# Mutations at the interface of a minibinder designed against AdhR

A helical tyrosine lies at the center of the modelled binding site on the HTH-type transcriptional regulator AdhR from Bacillales, ringed by side chains of a 94-residue minibinder. All structures and outcomes here come from structure prediction, and nothing has been measured in a laboratory.

Target sequence: MSLSIKEASEQVGLSAYTIRYYESVGLIPFLLRDENNNRVFDEEALHWLDLLVCLRRTGMPLAKQKQIVELTKKGNYTVKDRIDVLKEHRKELEKKQQELDLAFQKIEAKLACYEDMTQ

Starting binder sequence: MNKSERDKEILKMYKNLGKGLSAFWKKNYPKLYKKYEGEEGIGIVQSVIIDVLQEEEVDEDADVTKDDIKELEKMLMKKVKKKFKAKMKELAKQ

That tyrosine, target Tyr21, meets binder Tyr14 from helix 1 and binder Gln46, Ile49, Ile50 and Leu53 from helix 3. Target Tyr17 offers further aromatic surface, while target Arg20 and Arg56 pair with acidic binder residues. All mutations are in the binder. Each mutant is compared with the template, the best design so far, which is initially the starting sequence.

## D7L and L72A

The calculation strongly disfavors D7L with L72A. In the template, binder Asp7 (helix 1) forms a salt bridge with target Arg20, and binder Leu72 (helix 4) rests against target Tyr17. The mutations remove a charge and shorten a hydrophobic side chain, but the mutant cannot be placed reliably on the target, so its contacts are unknown. The template is retained.

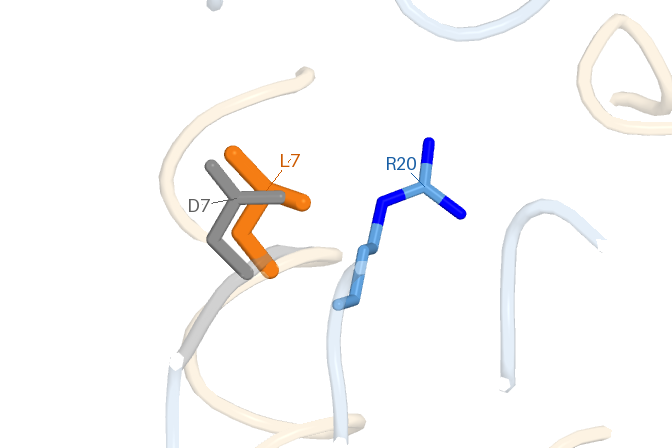
D7L beside target Arg20, with the old side chain in gray, the new one in orange and the target in blue. Dashes in these pictures mark polar contacts in a single prediction; only those that persist from model to model count as bonds in the text.

## I50F and D59T

The I50F, D59T mutant is disfavored and is not kept. Binder Ile50 (helix 3) sits among target Tyr21, Tyr22, Arg56 and Leu62, and phenylalanine also reaches target Val25 and Leu27. However, binder Tyr14 and Leu53 lose their packing against target Tyr17, suggesting that the larger ring displaces its neighbors. Binder Thr59, in a loop, only grazes Tyr17, and its effect cannot be separated.

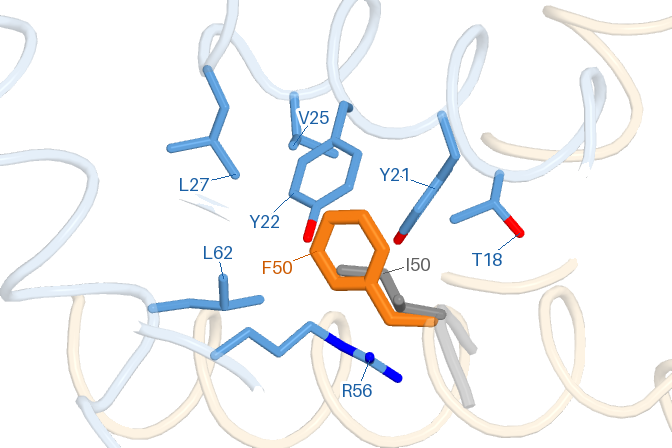
I50F among target Tyr21, Tyr22, Val25, Leu27, Arg56 and Leu62.

## Q46L and D51Q

Together, Q46L and D51Q are strongly disfavored. On the template's helix 3, Gln46 lies against target Tyr21 and Val25 and hydrogen-bonds to target Lys66, while Asp51 pairs with target Arg56. Leucine cannot make that hydrogen bond, nor glutamine that salt bridge. No dependable binding geometry emerges to show which loss matters, and both mutations are dropped.

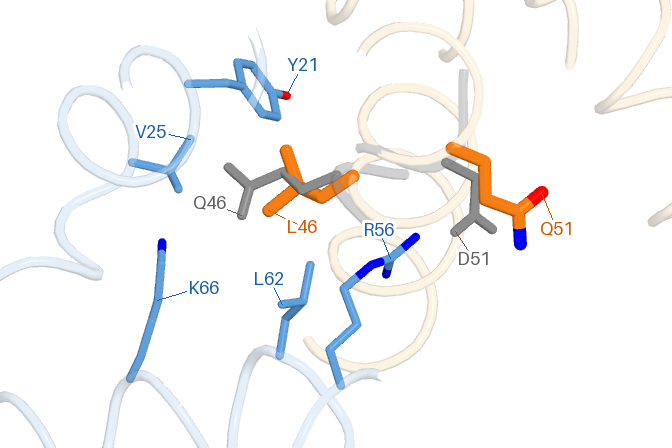
Q46L and D51Q with target Tyr21, Val25, Arg56, Leu62 and Lys66.

## E40D and Q54V

E40D with Q54V, both on helix 3, is favored by the calculation and becomes the template. Binder Gln54 contacts target Leu14 and hydrogen-bonds to target Thr18 and the backbone of Gly13 and Ser15. Valine trades this network for packing against target Arg56, which loses its hydrogen bonds to binder Ser47. Either acid at binder position 40 merely brushes target Ala63. These contacts do not readily explain the gain.

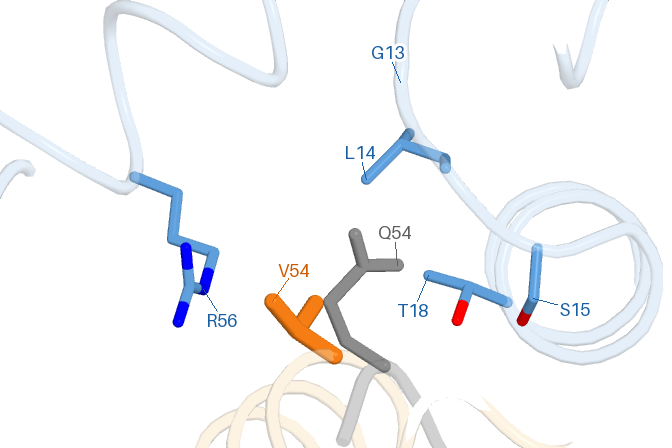
Q54V with target Gly13, Leu14, Ser15, Thr18 and Arg56.

## V54D

V54D is disfavored, so valine stays. Binder Asp54 preserves the packing against target Arg56 and adds salt bridges to target Arg56 and Arg57. Although the charges look complementary, they bring no net benefit. One possibility is that a charged group is costly to bury even partly at this position.

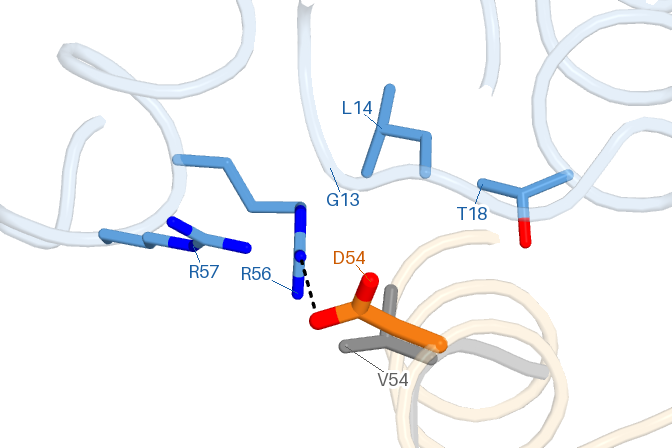
V54D near target Leu14, Thr18, Arg56 and Arg57.

## K3D, V54R and L72Y

The combination of K3D, V54R and L72Y is strongly disfavored and is discarded. On helix 1, binder position 3 exchanges a hydrogen bond to target Asn38 for a salt bridge with target Arg20. Binder Arg54 reaches target Leu14 and Thr18 but approaches target Arg57, where repulsion is a plausible, though not isolated, cause. Binder Tyr72 keeps contact with target Tyr17, while binder Val58 loses it.

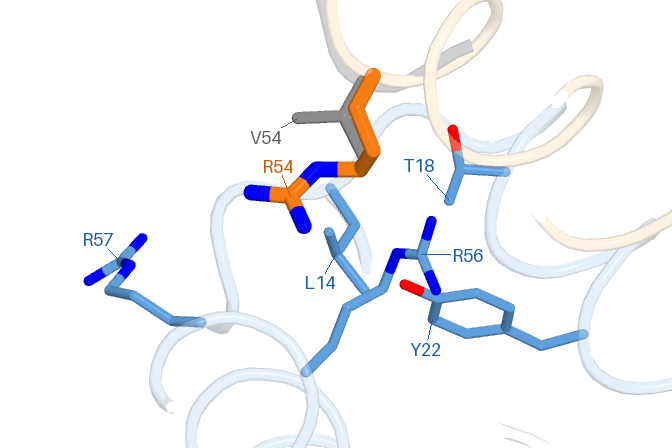
V54R with target Leu14, Thr18, Tyr22, Arg56 and Arg57.

## Y14F

The calculation favors Y14F, which joins E40D and Q54V in the template. Binder Tyr14 lies against target Arg20 and Tyr21 and hydrogen-bonds to the backbone of target Tyr17. Phenylalanine gives up that bond but packs against Tyr17 as well as Arg20 and Tyr21. Removing the hydroxyl may let the ring settle better, apparently outweighing a lost salt bridge between binder Asp7 and target Arg39.

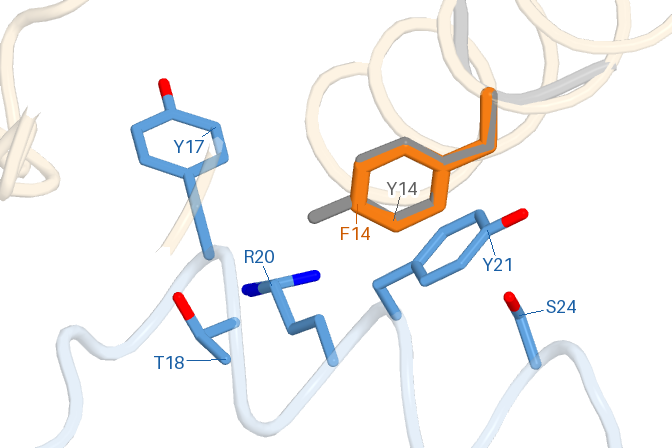
Y14F with target Tyr17, Thr18, Arg20, Tyr21 and Ser24.

## Q46L

On its own, Q46L is strongly disfavored, and glutamine is retained. Binder Leu46 touches target Val25 and Leu62 but loses both the packing against target Tyr21 and the hydrogen bond to target Lys66. Glutamine probably suits this mixed surface because its methylene groups can cover nonpolar atoms while its amide accepts a hydrogen bond from the lysine.

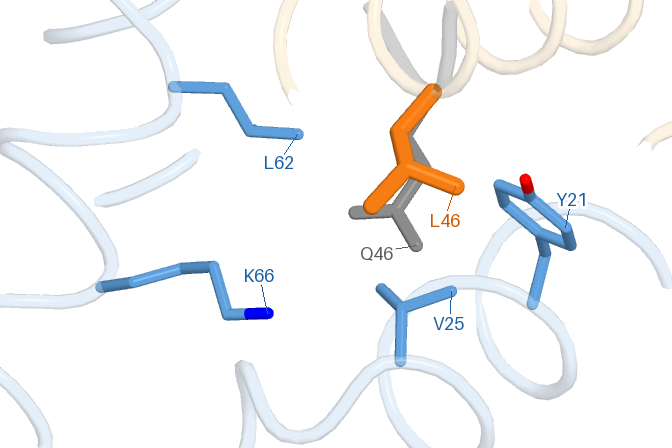
Q46L with target Tyr21, Val25, Leu62 and Lys66.

## D40E

The calculation is essentially indifferent to the reversion D40E, and the template keeps Asp40. Both acids only skim target Ala63. This suggests that the earlier gain from E40D with Q54V comes mainly from the valine, although the template has since acquired Phe14.

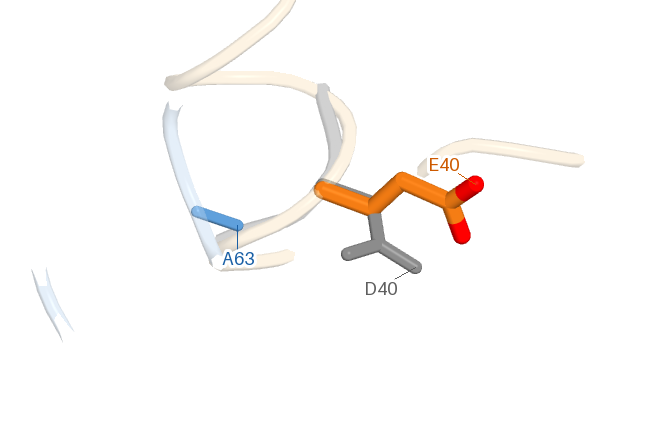
D40E beside target Ala63.

## F14V and E39L

Pairing F14V with E39L is strongly disfavored, leaving the template unchanged. Binder Phe14 spans target Tyr17, Arg20 and Tyr21, whereas valine reaches only Tyr21. Binder position 39 (helix 3) loses a marginal contact with target Ala63, and binder Lys3 loses its hydrogen bond to target Asn38. The missing aromatic ring is the likelier cause, but the mutations are not tested separately.

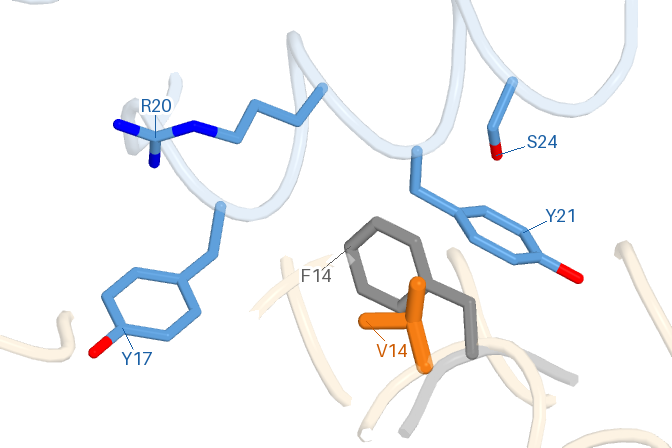
F14V with target Tyr17, Arg20, Tyr21 and Ser24.

## S47E and E60D

S47E with E60D is neither favored nor disfavored, and is not adopted. Binder Ser47 (helix 3) hardly reaches target Leu62, while glutamate lies against target Pro61 and Leu62 and hydrogen-bonds to the Leu62 backbone. In the binder loop, Asp60 keeps the contact with target Ala16 and the salt bridge to target Arg20, but loses glutamate's packing against target Tyr17 and Arg20. The changes may cancel, or both may matter little.

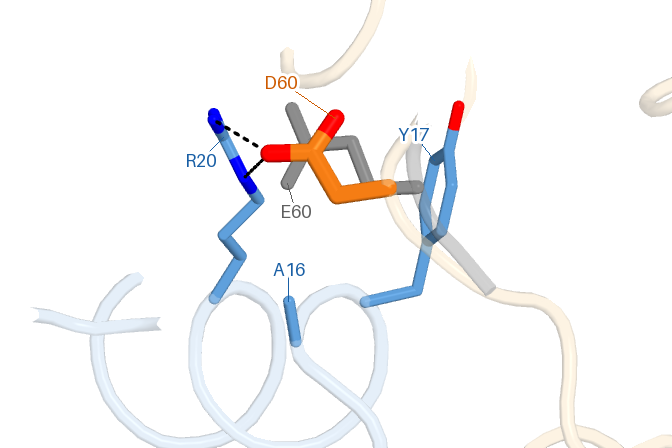
E60D with target Ala16, Tyr17 and Arg20.

## I10L and E60D

When combined with I10L, E60D gives a disfavored mutant, which is set aside. Binder Leu10 (helix 1) touches target Tyr17 and Arg20 just as isoleucine does, and binder Asp60 still pairs with Arg20, though without packing against it. Binder Met13 and Phe14 both lose contact with Tyr17. These conservative substitutions may together disturb a close fit around that target ring.

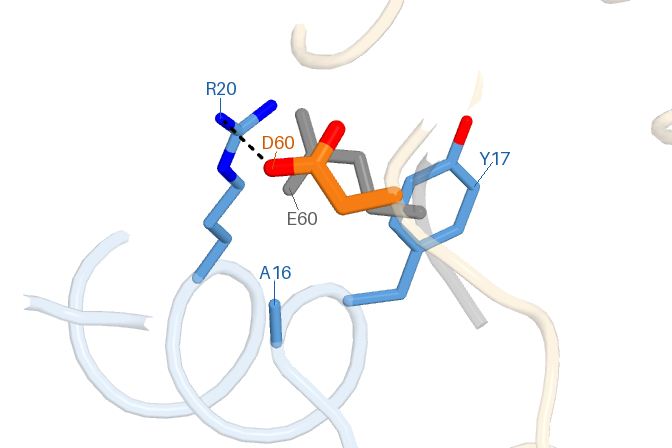
E60D beside target Ala16, Tyr17 and Arg20.

## R6E, I50P and E60D

The calculation strongly disfavors R6E, I50P and E60D together, and none is kept. Binder Glu6 (helix 1) replaces a like-charge approach to target Arg20 with a salt bridge, but binder Asp60 no longer pairs with that arginine. Binder Pro50 retains contact with target Tyr21 and Tyr22 but not Leu62, and binder Gln46 and Val54 lose packing against target Tyr21 and Arg56, respectively. Proline lacks a backbone amide hydrogen and may distort helix 3, although its effect is not isolated.

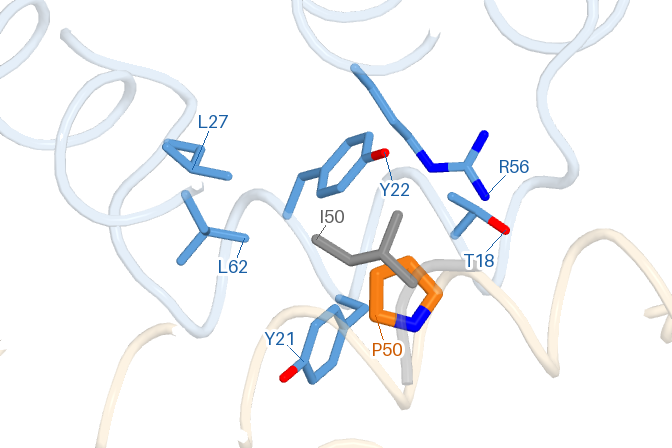
I50P among target Tyr21, Tyr22, Arg56 and Leu62.

## K3N

K3N is about neutral in the calculation, so lysine remains. Binder Lys3 hydrogen-bonds to target Asn38, which asparagine only grazes, and binder Asp7 gains a salt bridge with target Arg39. The hydrogen bond therefore seems either dispensable or easily compensated.

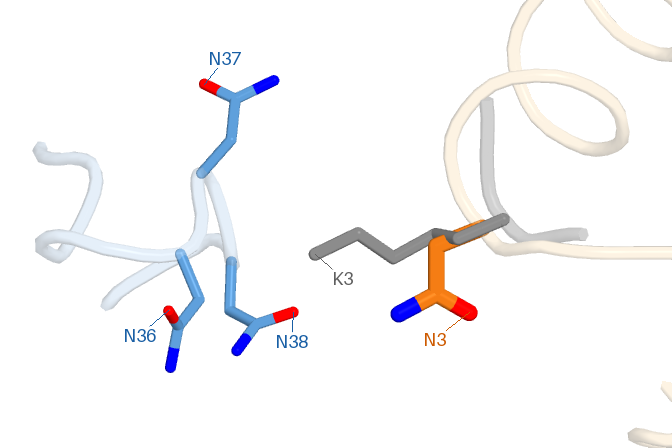
K3N near target Asn36, Asn37 and Asn38.

## D7L

As a single mutation, D7L is disfavored, and aspartate stays. Binder Leu7 rests against target Arg20 but cannot replace the salt bridge made by Asp7. With target Arg33 and Arg39 also nearby, this basic patch probably suits a carboxylate better than a hydrocarbon.

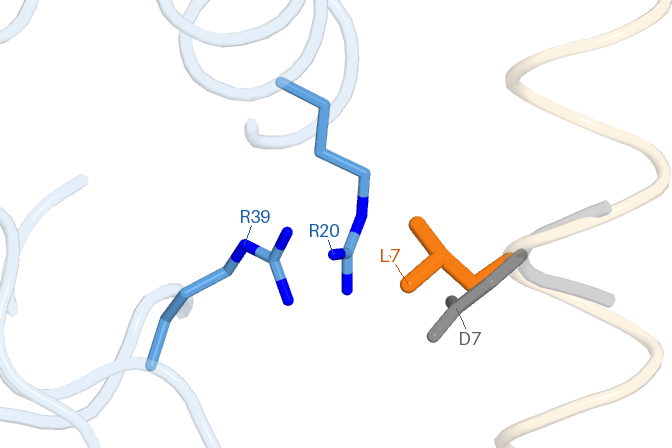
D7L with target Arg20 and Arg39.

## L11S and I50W

The L11S, I50W mutant is strongly disfavored and is not carried forward. Serine removes the faint contact between binder Leu11 (helix 1) and target Ser24. Binder Trp50 keeps target Tyr21 and Tyr22 and adds Thr18 and Arg56 but loses Leu62, while binder Val54 loses its packing against target Arg56. As with phenylalanine, the ring may be too bulky for this pocket, although L11S could contribute.

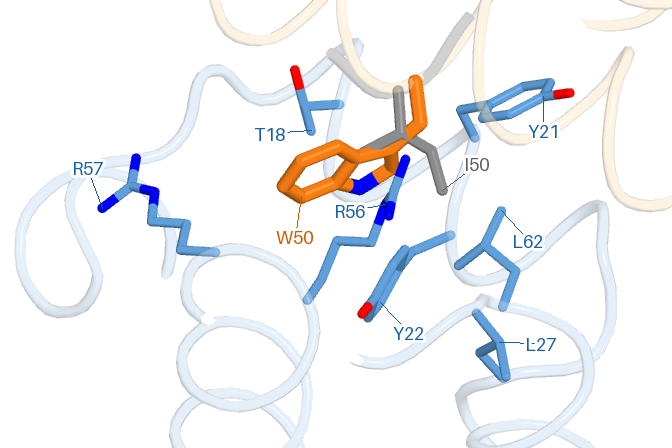
I50W among target Thr18, Tyr21, Tyr22, Arg56 and Leu62.

## R6K, V54Q and E71K

R6K, V54Q and E71K are jointly favored by the calculation and enter the template. Binder Gln54 recovers its contact with target Leu14 and its hydrogen bonds to target Gly13, Ser15 and Thr18. Binder Lys6 still places a positive charge near target Arg20, and binder position 71 (helix 4) makes no consistent contact with either side chain.

Elsewhere, binder Asp7 gains salt bridges with target Arg33 and Arg39, and binder Ile50 gains packing against target Arg56. Binder Met13 and Phe14 lose target Tyr17, and binder Leu53 loses target Thr18. No single mutation can be credited, especially since replacing Gln54 is part of an earlier favored mutant.

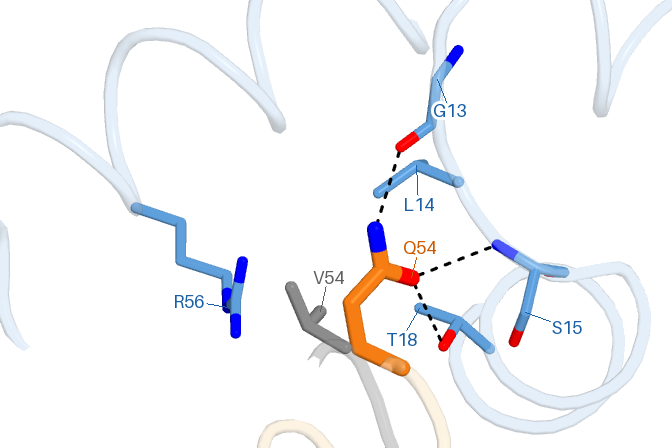
V54Q with target Gly13, Leu14, Ser15, Thr18 and Arg56.

## The design carrying R6K, Y14F, E40D and E71K

This last template is the best design overall. It has a confidently predicted interface and is strongly favored over the start, from which it differs by R6K, Y14F, E40D and E71K, position 54 having returned to glutamine. Only Y14F is shown to be favorable on its own.

Final binder sequence: MNKSEKDKEILKMFKNLGKGLSAFWKKNYPKLYKKYEGEDGIGIVQSVIIDVLQEEEVDEDADVTKDDIKKLEKMLMKKVKKKFKAKMKELAKQ

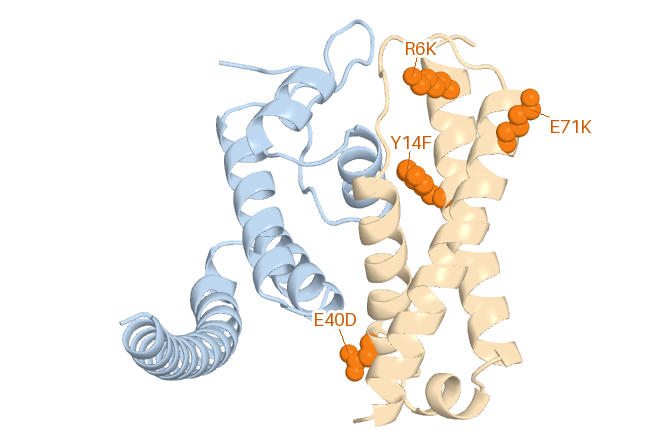
The final complex, with the target in pale blue, the binder in pale orange and side chains that differ from the start as orange spheres.

## What the predictions favor against AdhR

The predictions favor close packing around target Tyr21 and Tyr17, bordered by acids that meet the target's arginines. The clearest preferences, each supported by a single mutation, are phenylalanine over tyrosine at binder position 14, glutamine over leucine at 46, where it spans target Tyr21 and Lys66, and aspartate over leucine at 7, facing target Arg20, Arg33 and Arg39. Binder position 54 accepts uncharged valine or glutamine, whereas mutants carrying aspartate or arginine there are disfavored.

Combined mutants suggest, less firmly, keeping the medium-sized aliphatic Ile50 and avoiding large rings or proline in its place. They likewise argue against shrinking binder Phe14, and for retaining binder Ile10 and Leu72 against target Tyr17 and binder Asp51 opposite target Arg56. Binder positions 3 and 40 tolerate the single substitutions tried. Added contacts or salt bridges do not by themselves ensure better predicted binding, particularly when they come at the expense of the packing around the two target tyrosines.